# Shaping a nanobody against tRNA(adenine(34)) deaminase

The starting design is a 124-residue nanobody that rests all three of its binding loops, CDR1 to CDR3, on tRNA(adenine(34)) deaminase from Oceanospirillaceae. All structures and binding outcomes here are computed predictions rather than measurements.

Target sequence: MDEYLSQGPASHCRDDIWARLCCQQALLALESGSYGVGAVIVDRSNELVCVAHNSVFSPGYQSGKHAEMEVLNILEQDFSHLKRHDLTLYVSLEPCLMCTGRILLSGIGQVRYLAKDKAGGFATHMHLLPPAWKNLASQLIVEHAKVDRFWSDLALTMVEEQSDQMRKKVVSAWQASVDERL

Starting nanobody: QVQLQESGGGLVQAGGSLRLSCAASGRTSRILLMGWFRQAPGKEREFVAAIYPVINQTYDADSVKGRFAISRDNAKNTVYLQMNSLKPEDTAVYYCAATQRTARPDNANKYDYWGQGTQVTVSS

Modelled complex:
Amino acid sequence: MDEYLSQGPASHCRDDIWARLCCQQALLALESGSYGVGAVIVDRSNELVCVAHNSVFSPGYQSGKHAEMEVLNILEQDFSHLKRHDLTLYVSLEPCLMCTGRILLSGIGQVRYLAKDKAGGFATHMHLLPPAWKNLASQLIVEHAKVDRFWSDLALTMVEEQSDQMRKKVVSAWQASVDERL
Amino acid sequence: QVQLQESGGGLVQAGGSLRLSCAASGRTSRILLMGWFRQAPGKEREFVAAIYPVINQTYDADSVKGRFAISRDNAKNTVYLQMNSLKPEDTAVYYCAATQRTARPDNANKYDYWGQGTQVTVSS
């Protein structure tokens, strides 16, 4: 995993530095047995605010511990003095429905993703939102990050390589909860 | 399971320079932030400088800004503190610290791993 990060190209696209950090966080999630998704919040001065990664299995099964959710929790707990609209959220994978809703409520100004999620991504489908949510969405800029293809390919690989294993872990967690109640 | 080993401390005259090193070993791939703190006798531990090694983003305490510079060599898993224009009030034990968690660089309570410290003494 460290070898993949060291193999990344020298920074030459606008967002490459943040992509490298997102991918570091994603790899940490994989090492911990969770989905390989990382998130980074950056301020208007292009300085790091906070980082997080997916921890749905770190520990147990906690369905809401997506990278975007975790990093926004840290932001709101430890960085509440920052003006939300000035902040940019970088995430290795396009936010899902749950995380898109959380992002809209957070008041941050921009989301930049490294890889599109054809199966589960929602952040590029704002036109499907109910009217009140569309109003929130009008305050948010969502775009693909401007990065070397290496980072986008790495981000996607970290999600795809373990998708079957992760699905089995989710199903097992659901079964264990039912059995414990009996 | 990260071990930190400081080196480069010693005695130096005021106005002089020293370079401290902190070598990290063990599971270093998870290190997010590395920093330097110092503690003089009878005083509280004080933030000096920190770096996010992956992105090479650095932070300095106001008391050392312009005089000290933190840097890294990721191939060696090592960070450095270049200390220039040293003053007697810089006399302290300097500790290297590291964390895998998101933290404000100056929040010592968030650093999970600590070195044993190295003495820096600045004489008049």

Numbering runs sequentially along each chain, without an antibody numbering scheme. CDR1 lies along a target helix, where the binder's Arg27 and Arg30 form salt bridges with target Glu31. Arg30 also leans on target Leu28, while binder Leu32 meets Val51 on a target strand.

In CDR2, Val54 lies against the target's helical Arg20, Leu21 and Gln24, and Ile55 sits among target Ile17, Trp18, Leu21 and Leu48. Binder Tyr52 and Gln57 contact the target loop containing Glu47 and Leu48. From CDR3, Thr102 hydrogen-bonds to the backbone of target Val51, and Arg104 rests on target Phe79.

## Around the target's helix and strand

Where isoleucine 31 to glutamine in CDR1 and threonine 102 to lysine in CDR3 are made together, predicted affinity falls steeply. Binder Ile31 only grazes target Gln24, but Thr102 fits against target Cys50 and Ile74 while making its backbone hydrogen bond. The variant cannot be placed reliably on the target. A long, charged lysine probably suits that snug site poorly, although the two mutations are not separated. The starting sequence remains the working design, the best so far and the basis of the next variant.

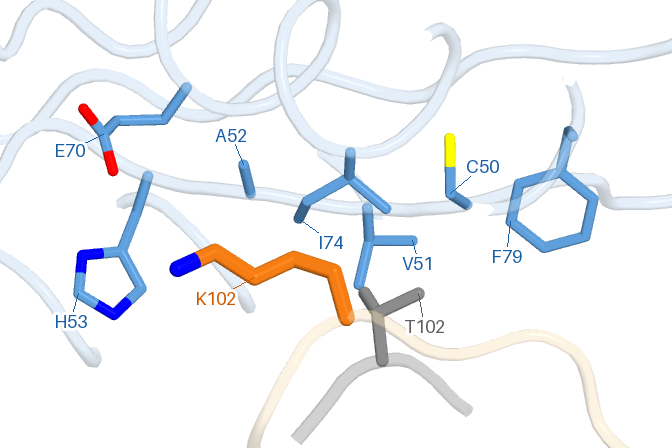
Threonine 102 to lysine beside target Cys50, Val51 and Ile74, with the old side chain gray, the new one orange and target residues blue. Here and below, any dashes link polar atoms that lie close in one sampled model; the discussion ignores those that don't recur across predictions.

Under three mutations in CDR2, valine 54 to alanine, glutamine 57 to phenylalanine and tyrosine 59 to valine, modelled affinity moves sharply downward. No convincing complex emerges. Alanine offers less surface to the target helix, and a phenylalanine side chain cannot hydrogen-bond to the backbone of target Leu48. Either could matter more than replacing Tyr59, which only skims the target.

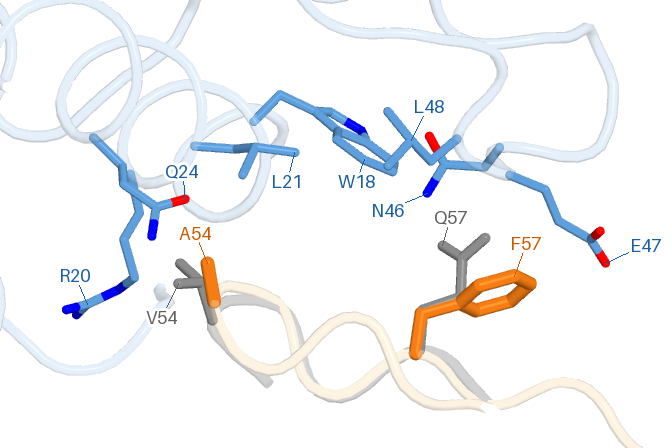
Glutamine 57 to phenylalanine and valine 54 to alanine, laid onto the earlier design's pose near target Leu21, Gln24, Glu47 and Leu48.

Changing serine 29 to tyrosine in CDR1 and tyrosine 52 to phenylalanine in CDR2 yields a binder predicted to grip about as firmly as the working design. Where serine makes only glancing contact, Tyr29 lies against target Asp2, Leu27 and Glu31 and gains hydrogen bonds. Phe52 still meets target Leu48, suggesting that the ring suffices there. The added contacts bring no net gain, and neither mutation is kept.

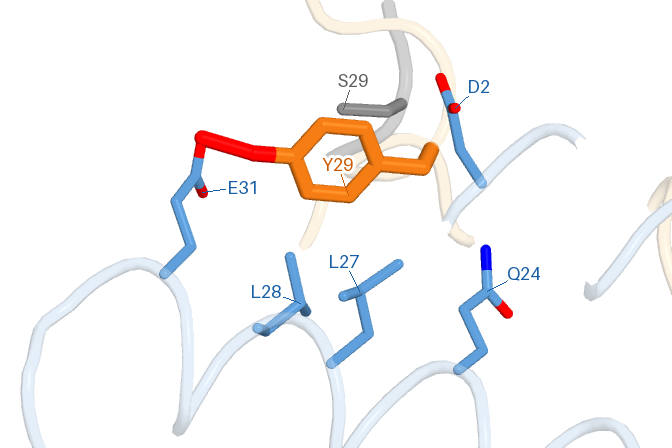
Serine 29 to tyrosine near target Asp2, Gln24, Leu27 and Glu31.

Next to the working design, the variant with leucine 32 to isoleucine in CDR1 and arginine 104 to leucine in CDR3 is predicted to bind worse. Leu104 preserves the contact with target Phe79, but Ile32 only brushes target Val51. Isoleucine branches closer to the backbone than leucine, so shape may matter here as well as hydrophobicity. Losing the arginine could also contribute, and the pair is dropped.

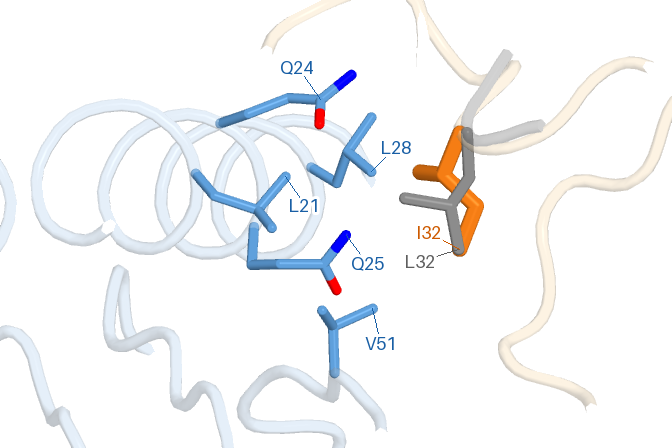
Leucine 32 to isoleucine among target Gln24, Gln25, Leu28 and Val51.

Following serine 29 to arginine and arginine 30 to threonine, both in CDR1, the binder is expected to hold about as tightly as the working design. Thr30 stays against target Leu28 but gives up the salt bridge to target Glu31. Arg29 reaches target Asp2, and its backbone hydrogen-bonds to target Gln24. Either these changes offset each other or that salt bridge contributes little. The working design is unchanged.

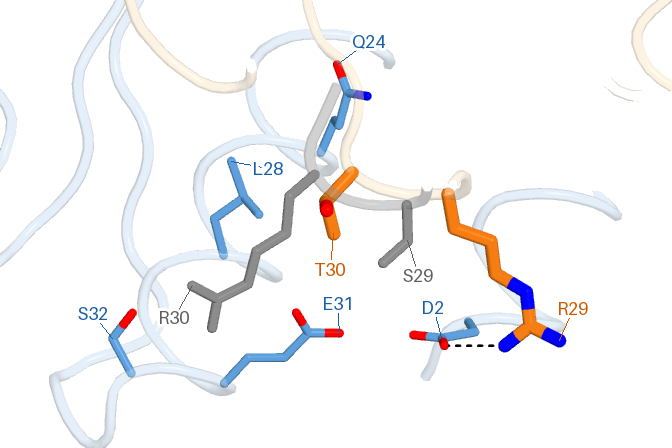
Arginine 30 to threonine and serine 29 to arginine near target Asp2, Gln24, Leu28 and Glu31.

## The nonpolar surface around target Leu21, Leu48 and Val51

Where valine 54 to serine and isoleucine 55 to arginine are made in CDR2, computed affinity plunges. Both original side chains lie against the target helix, and without them the nanobody has no dependable placement. A likely reason is that polar and charged groups must shed water to enter this largely hydrophobic patch and gain little in return. The variant is discarded.

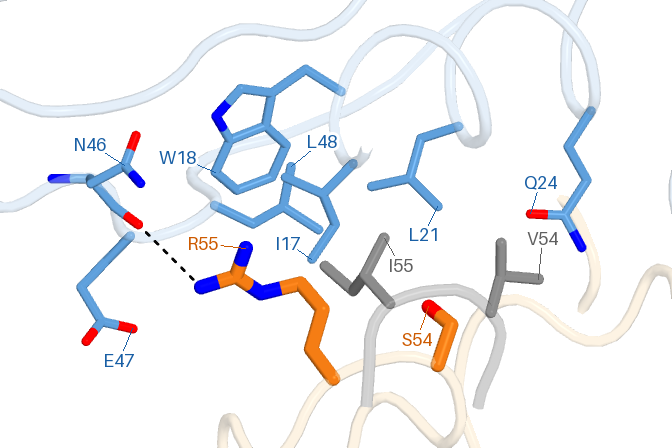
Isoleucine 55 to arginine and valine 54 to serine beside target Ile17, Trp18, Leu21 and Leu48.

Under tyrosine 52 to methionine in CDR2 and threonine 102 to proline in CDR3, predicted affinity moves far downward. The binding geometry becomes uncertain, so any explanation rests on the old contacts. Methionine removes the ring that meets target Leu48. Proline has neither a hydroxyl nor a backbone NH to offer target Val51, and it may also distort the loop. Neither is retained.

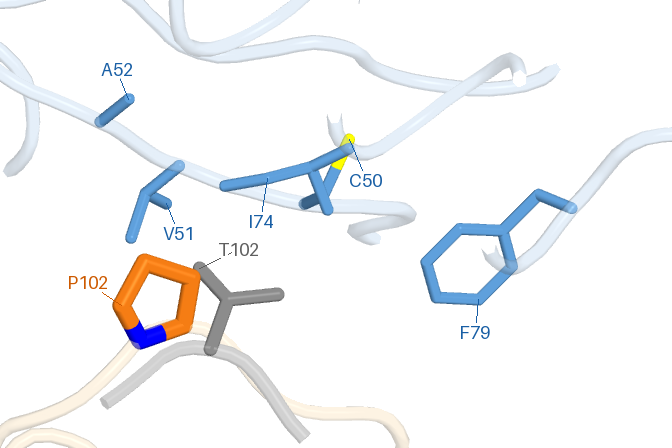
Threonine 102 to proline near target Cys50, Val51 and Ile74.

Changing valine 54 to leucine in CDR2 and asparagine 109 to glutamate in CDR3 yields a binder modelled to grip about as firmly as the working design. Leu54 covers target Arg20, Leu21 and Gln24 just as valine does, so the site appears to accept a larger aliphatic group. Position 109 has no lasting target contact in either form. The working design stays as it is.

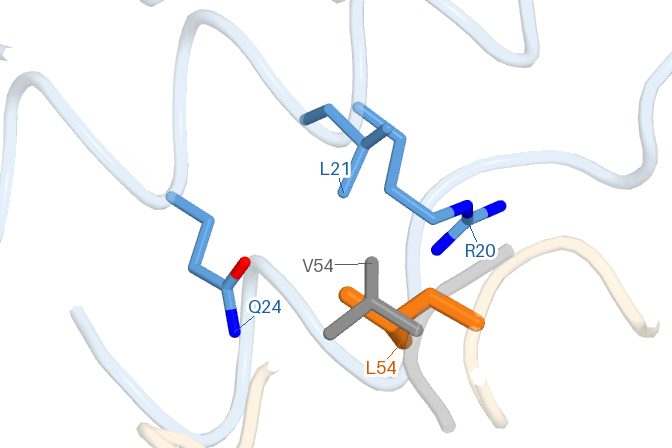
Valine 54 to leucine against target Arg20, Leu21 and Gln24.

Next to the working design, the CDR1 variant with serine 29 to asparagine and leucine 32 to aspartate is predicted to bind far worse. It finds no well-defined position on the target and is set aside. Because position 29 has already accommodated quite different residues, suspicion falls on Asp32, which would put a charge where leucine meets the nonpolar target Val51.

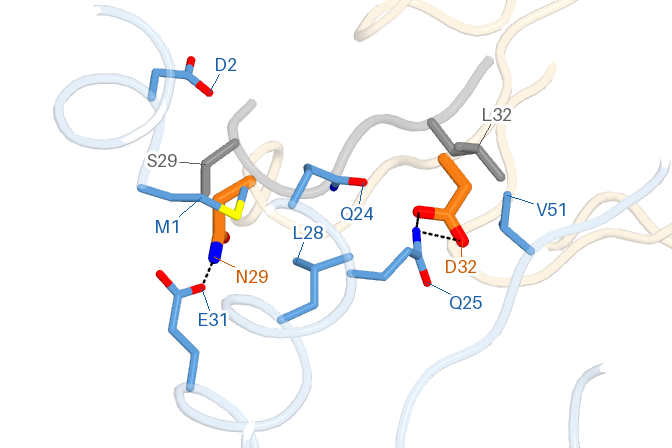
Leucine 32 to aspartate and serine 29 to asparagine near target Asp2, Leu28, Glu31 and Val51.

Following one mutation in each loop, leucine 32 to asparagine, valine 54 to leucine and threonine 102 to serine, the binder is expected to hold less tightly. Asn32 only grazes target Val51, while Leu54 maintains the helix contacts. Ser102 keeps the backbone hydrogen bond but rests on target Val51 instead of Cys50 and Ile74. Lost packing at position 32 is a plausible cause, though it is not isolated. The combination is not kept.

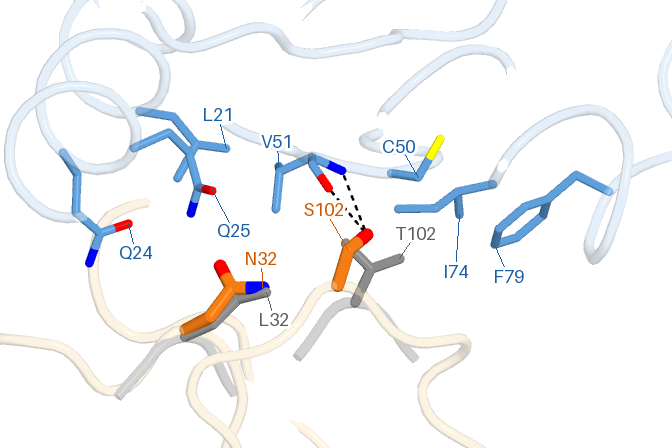
Threonine 102 to serine and leucine 32 to asparagine near target Gln24, Cys50, Val51 and Ile74.

Where valine 54 to leucine in CDR2 is combined with threonine 102 to serine and proline 105 to isoleucine in CDR3, predicted affinity climbs. Leu54 and Ser102 preserve their predecessors' contacts, and binder Gln57 gains a hydrogen bond to the backbone of target Asn46. Position 105 makes no consistent contact before or after, so replacing proline may act through loop conformation. This variant differs from the previous one at both 32 and 105, so no single mutation earns the credit. All three enter the working design.

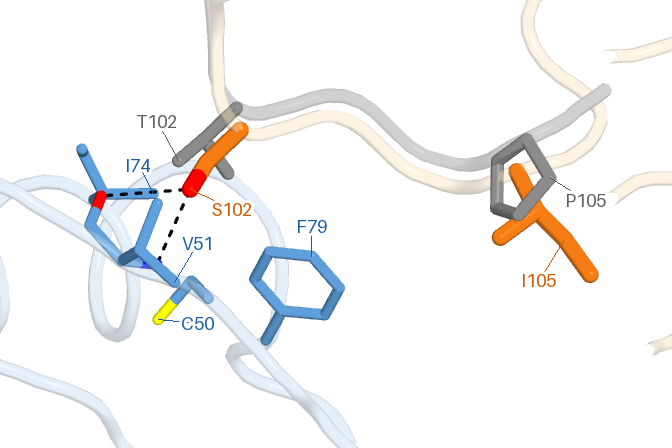
Threonine 102 to serine and proline 105 to isoleucine, with target Cys50, Val51, Ile74 and Phe79.

Under serine 102 to glycine and arginine 104 to tyrosine in CDR3, modelled affinity moves downward. Gly102 loses the packing and hydrogen bond at the target strand, and Tyr104 lies on target Asp78 instead of Phe79. Binder Ala103 takes up the Phe79 contact, while Leu54 loses target Leu21. These changes suggest a less well seated nanobody, and neither mutation is carried forward.

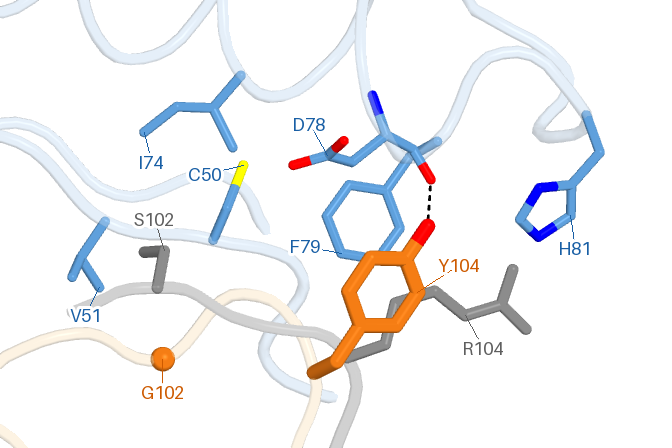
Arginine 104 to tyrosine and serine 102 to glycine near target Val51, Asp78 and Phe79.

Changing tyrosine 52 to threonine and leucine 54 to aspartate in CDR2 yields a binder predicted to grip far less firmly. Thr52 scarcely reaches target Leu48, and Asp54 trades its packing on the helix for a hydrogen bond to target Gln24. Binder Ser102 also loses its bond to target Val51. The new polar contact apparently cannot replace the nonpolar ones, and the variant is dropped.

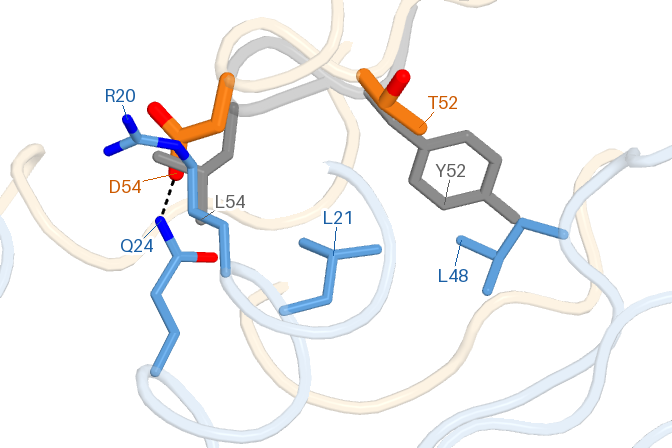
Leucine 54 to aspartate and tyrosine 52 to threonine beside target Arg20, Leu21, Gln24 and Leu48.

Next to the working design, the variant with leucine 32 to valine in CDR1, plus leucine 54 to aspartate and glutamine 57 to glycine in CDR2, is predicted to bind far worse. No trustworthy arrangement of the complex results. Aspartate again replaces a hydrophobic contact, valine may fall short of target Val51, and glycine removes the side chain lying along target Asn46 to Leu48. Any of these could contribute, and none is kept.

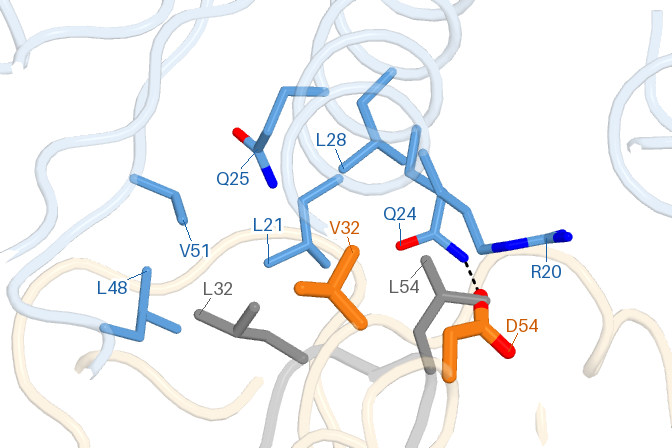
Leucine 54 to aspartate and leucine 32 to valine near target Arg20, Leu21, Gln24 and Val51.

## The CDR1 and CDR3 edges

Following serine 29 to aspartate in CDR1 and alanine 103 to isoleucine in CDR3, the binder is expected to hold the target more tightly. In the working design Ser29 hydrogen-bonds to target Asp2, whereas Asp29 brings a negative charge near both Asp2 and Glu31 of the target, which would normally repel it. Ile103, like alanine, only brushes target Phe79. Binder Arg104 gains contact with target His81, which may help, but contacts at the mutated positions do not explain the result. Both mutations join the working design.

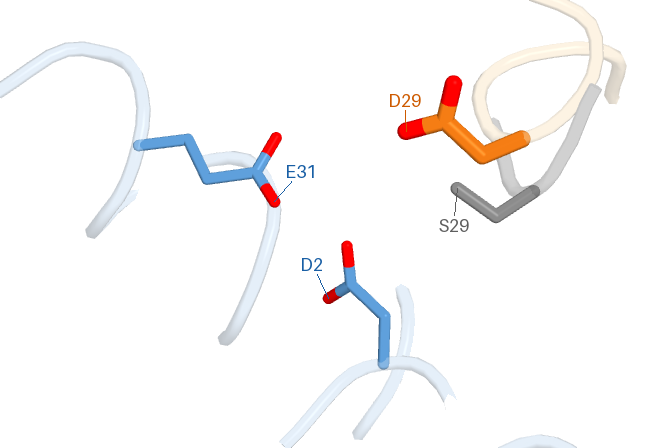
Serine 29 to aspartate near target Asp2 and Glu31.

Where glutamine 100 to threonine and aspartate 106 to glycine are made in CDR3, computed affinity rises. Neither position contacts the target steadily before or after, and binder Arg30 loses its packing on target Leu28. The contacts leave the gain unexplained, although a change in loop shape or overall charge is possible. Both mutations are carried forward.

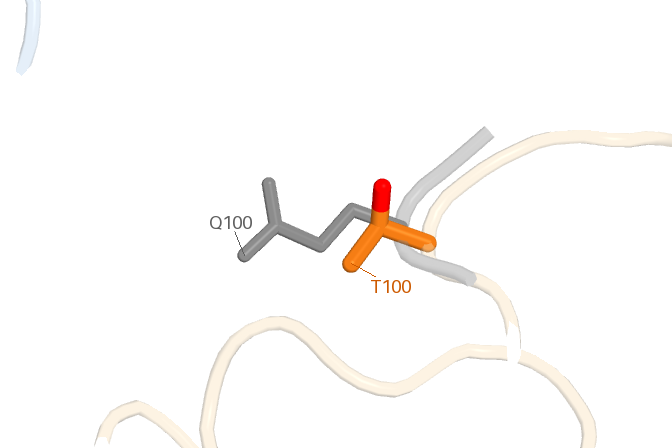
Glutamine 100 to threonine, with no target residue close enough to be drawn.

Under aspartate 29 to asparagine in CDR1 and serine 102 to aspartate in CDR3, predicted affinity moves steeply downward. Asn29 removes the like-charge pairing and hydrogen-bonds to target Asp2, and binder Arg30, Ile31 and Ile103 also gain contacts. However, Asp102 leaves target Cys50 and Val51, and Arg104 loses target Phe79 and His81. A carboxylate cannot donate a hydrogen bond as a hydroxyl does, so disruption of CDR3 is the likelier cause. The variant is not adopted.

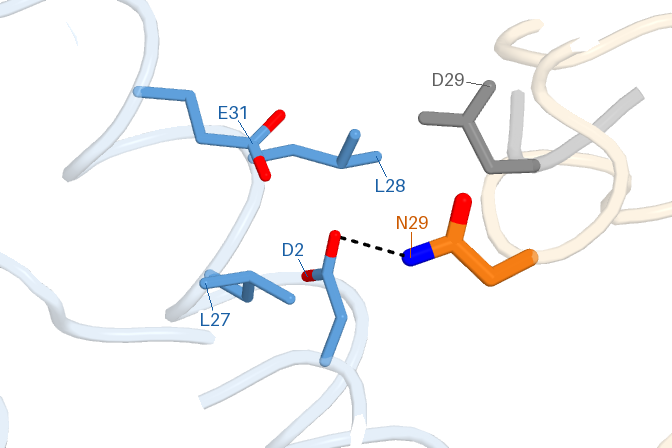
Aspartate 29 to asparagine near target Asp2, Leu27, Leu28 and Glu31.

## The interface as a whole

The best design overall carries serine 29 to aspartate, valine 54 to leucine, glutamine 100 to threonine, threonine 102 to serine, alanine 103 to isoleucine, proline 105 to isoleucine and aspartate 106 to glycine. It is predicted to bind far better than the starting design, and its interface is modelled with confidence.

Final nanobody: QVQLQESGGGLVQAGGSLRLSCAASGRTDRILLMGWFRQAPGKEREFVAAIYPLINQTYDADSVKGRFAISRDNAKNTVYLQMNSLKPEDTAVYYCAATTRSIRIGNANKYDYWGQGTQVTVSS

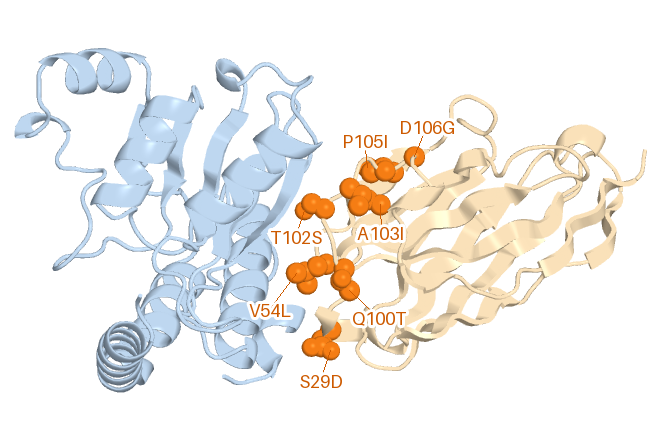
The whole final complex, with the target pale blue, the binder pale orange and side chains that differ from the start shown as orange spheres.

The predictions favor a binder with a hydrophobic center: leucine at 32 against target Val51, an aromatic ring at 52 against target Leu48, valine or leucine at 54 on the helix, and isoleucine at 55 in the patch around target Trp18. Beside these, they favor neutral polar residues that hydrogen-bond to the target backbone, namely glutamine at 57 and serine or threonine at 102. Binder Arg104 covers target Phe79 and His81, and Arg27 retains its salt bridge to target Glu31, though its contribution is untested.

Binder position 29 accepts varied chemistry, and every predicted gain includes a CDR3 mutation at a position with little or no direct contact, so such positions merit exploration. Because the mutations come in groups, each preference remains an inference. Taken together, the predictions favor keeping charge away from binder positions 32, 54, 55 and 102, avoiding small or polar replacements in the hydrophobic center, and avoiding glycine or proline at 102.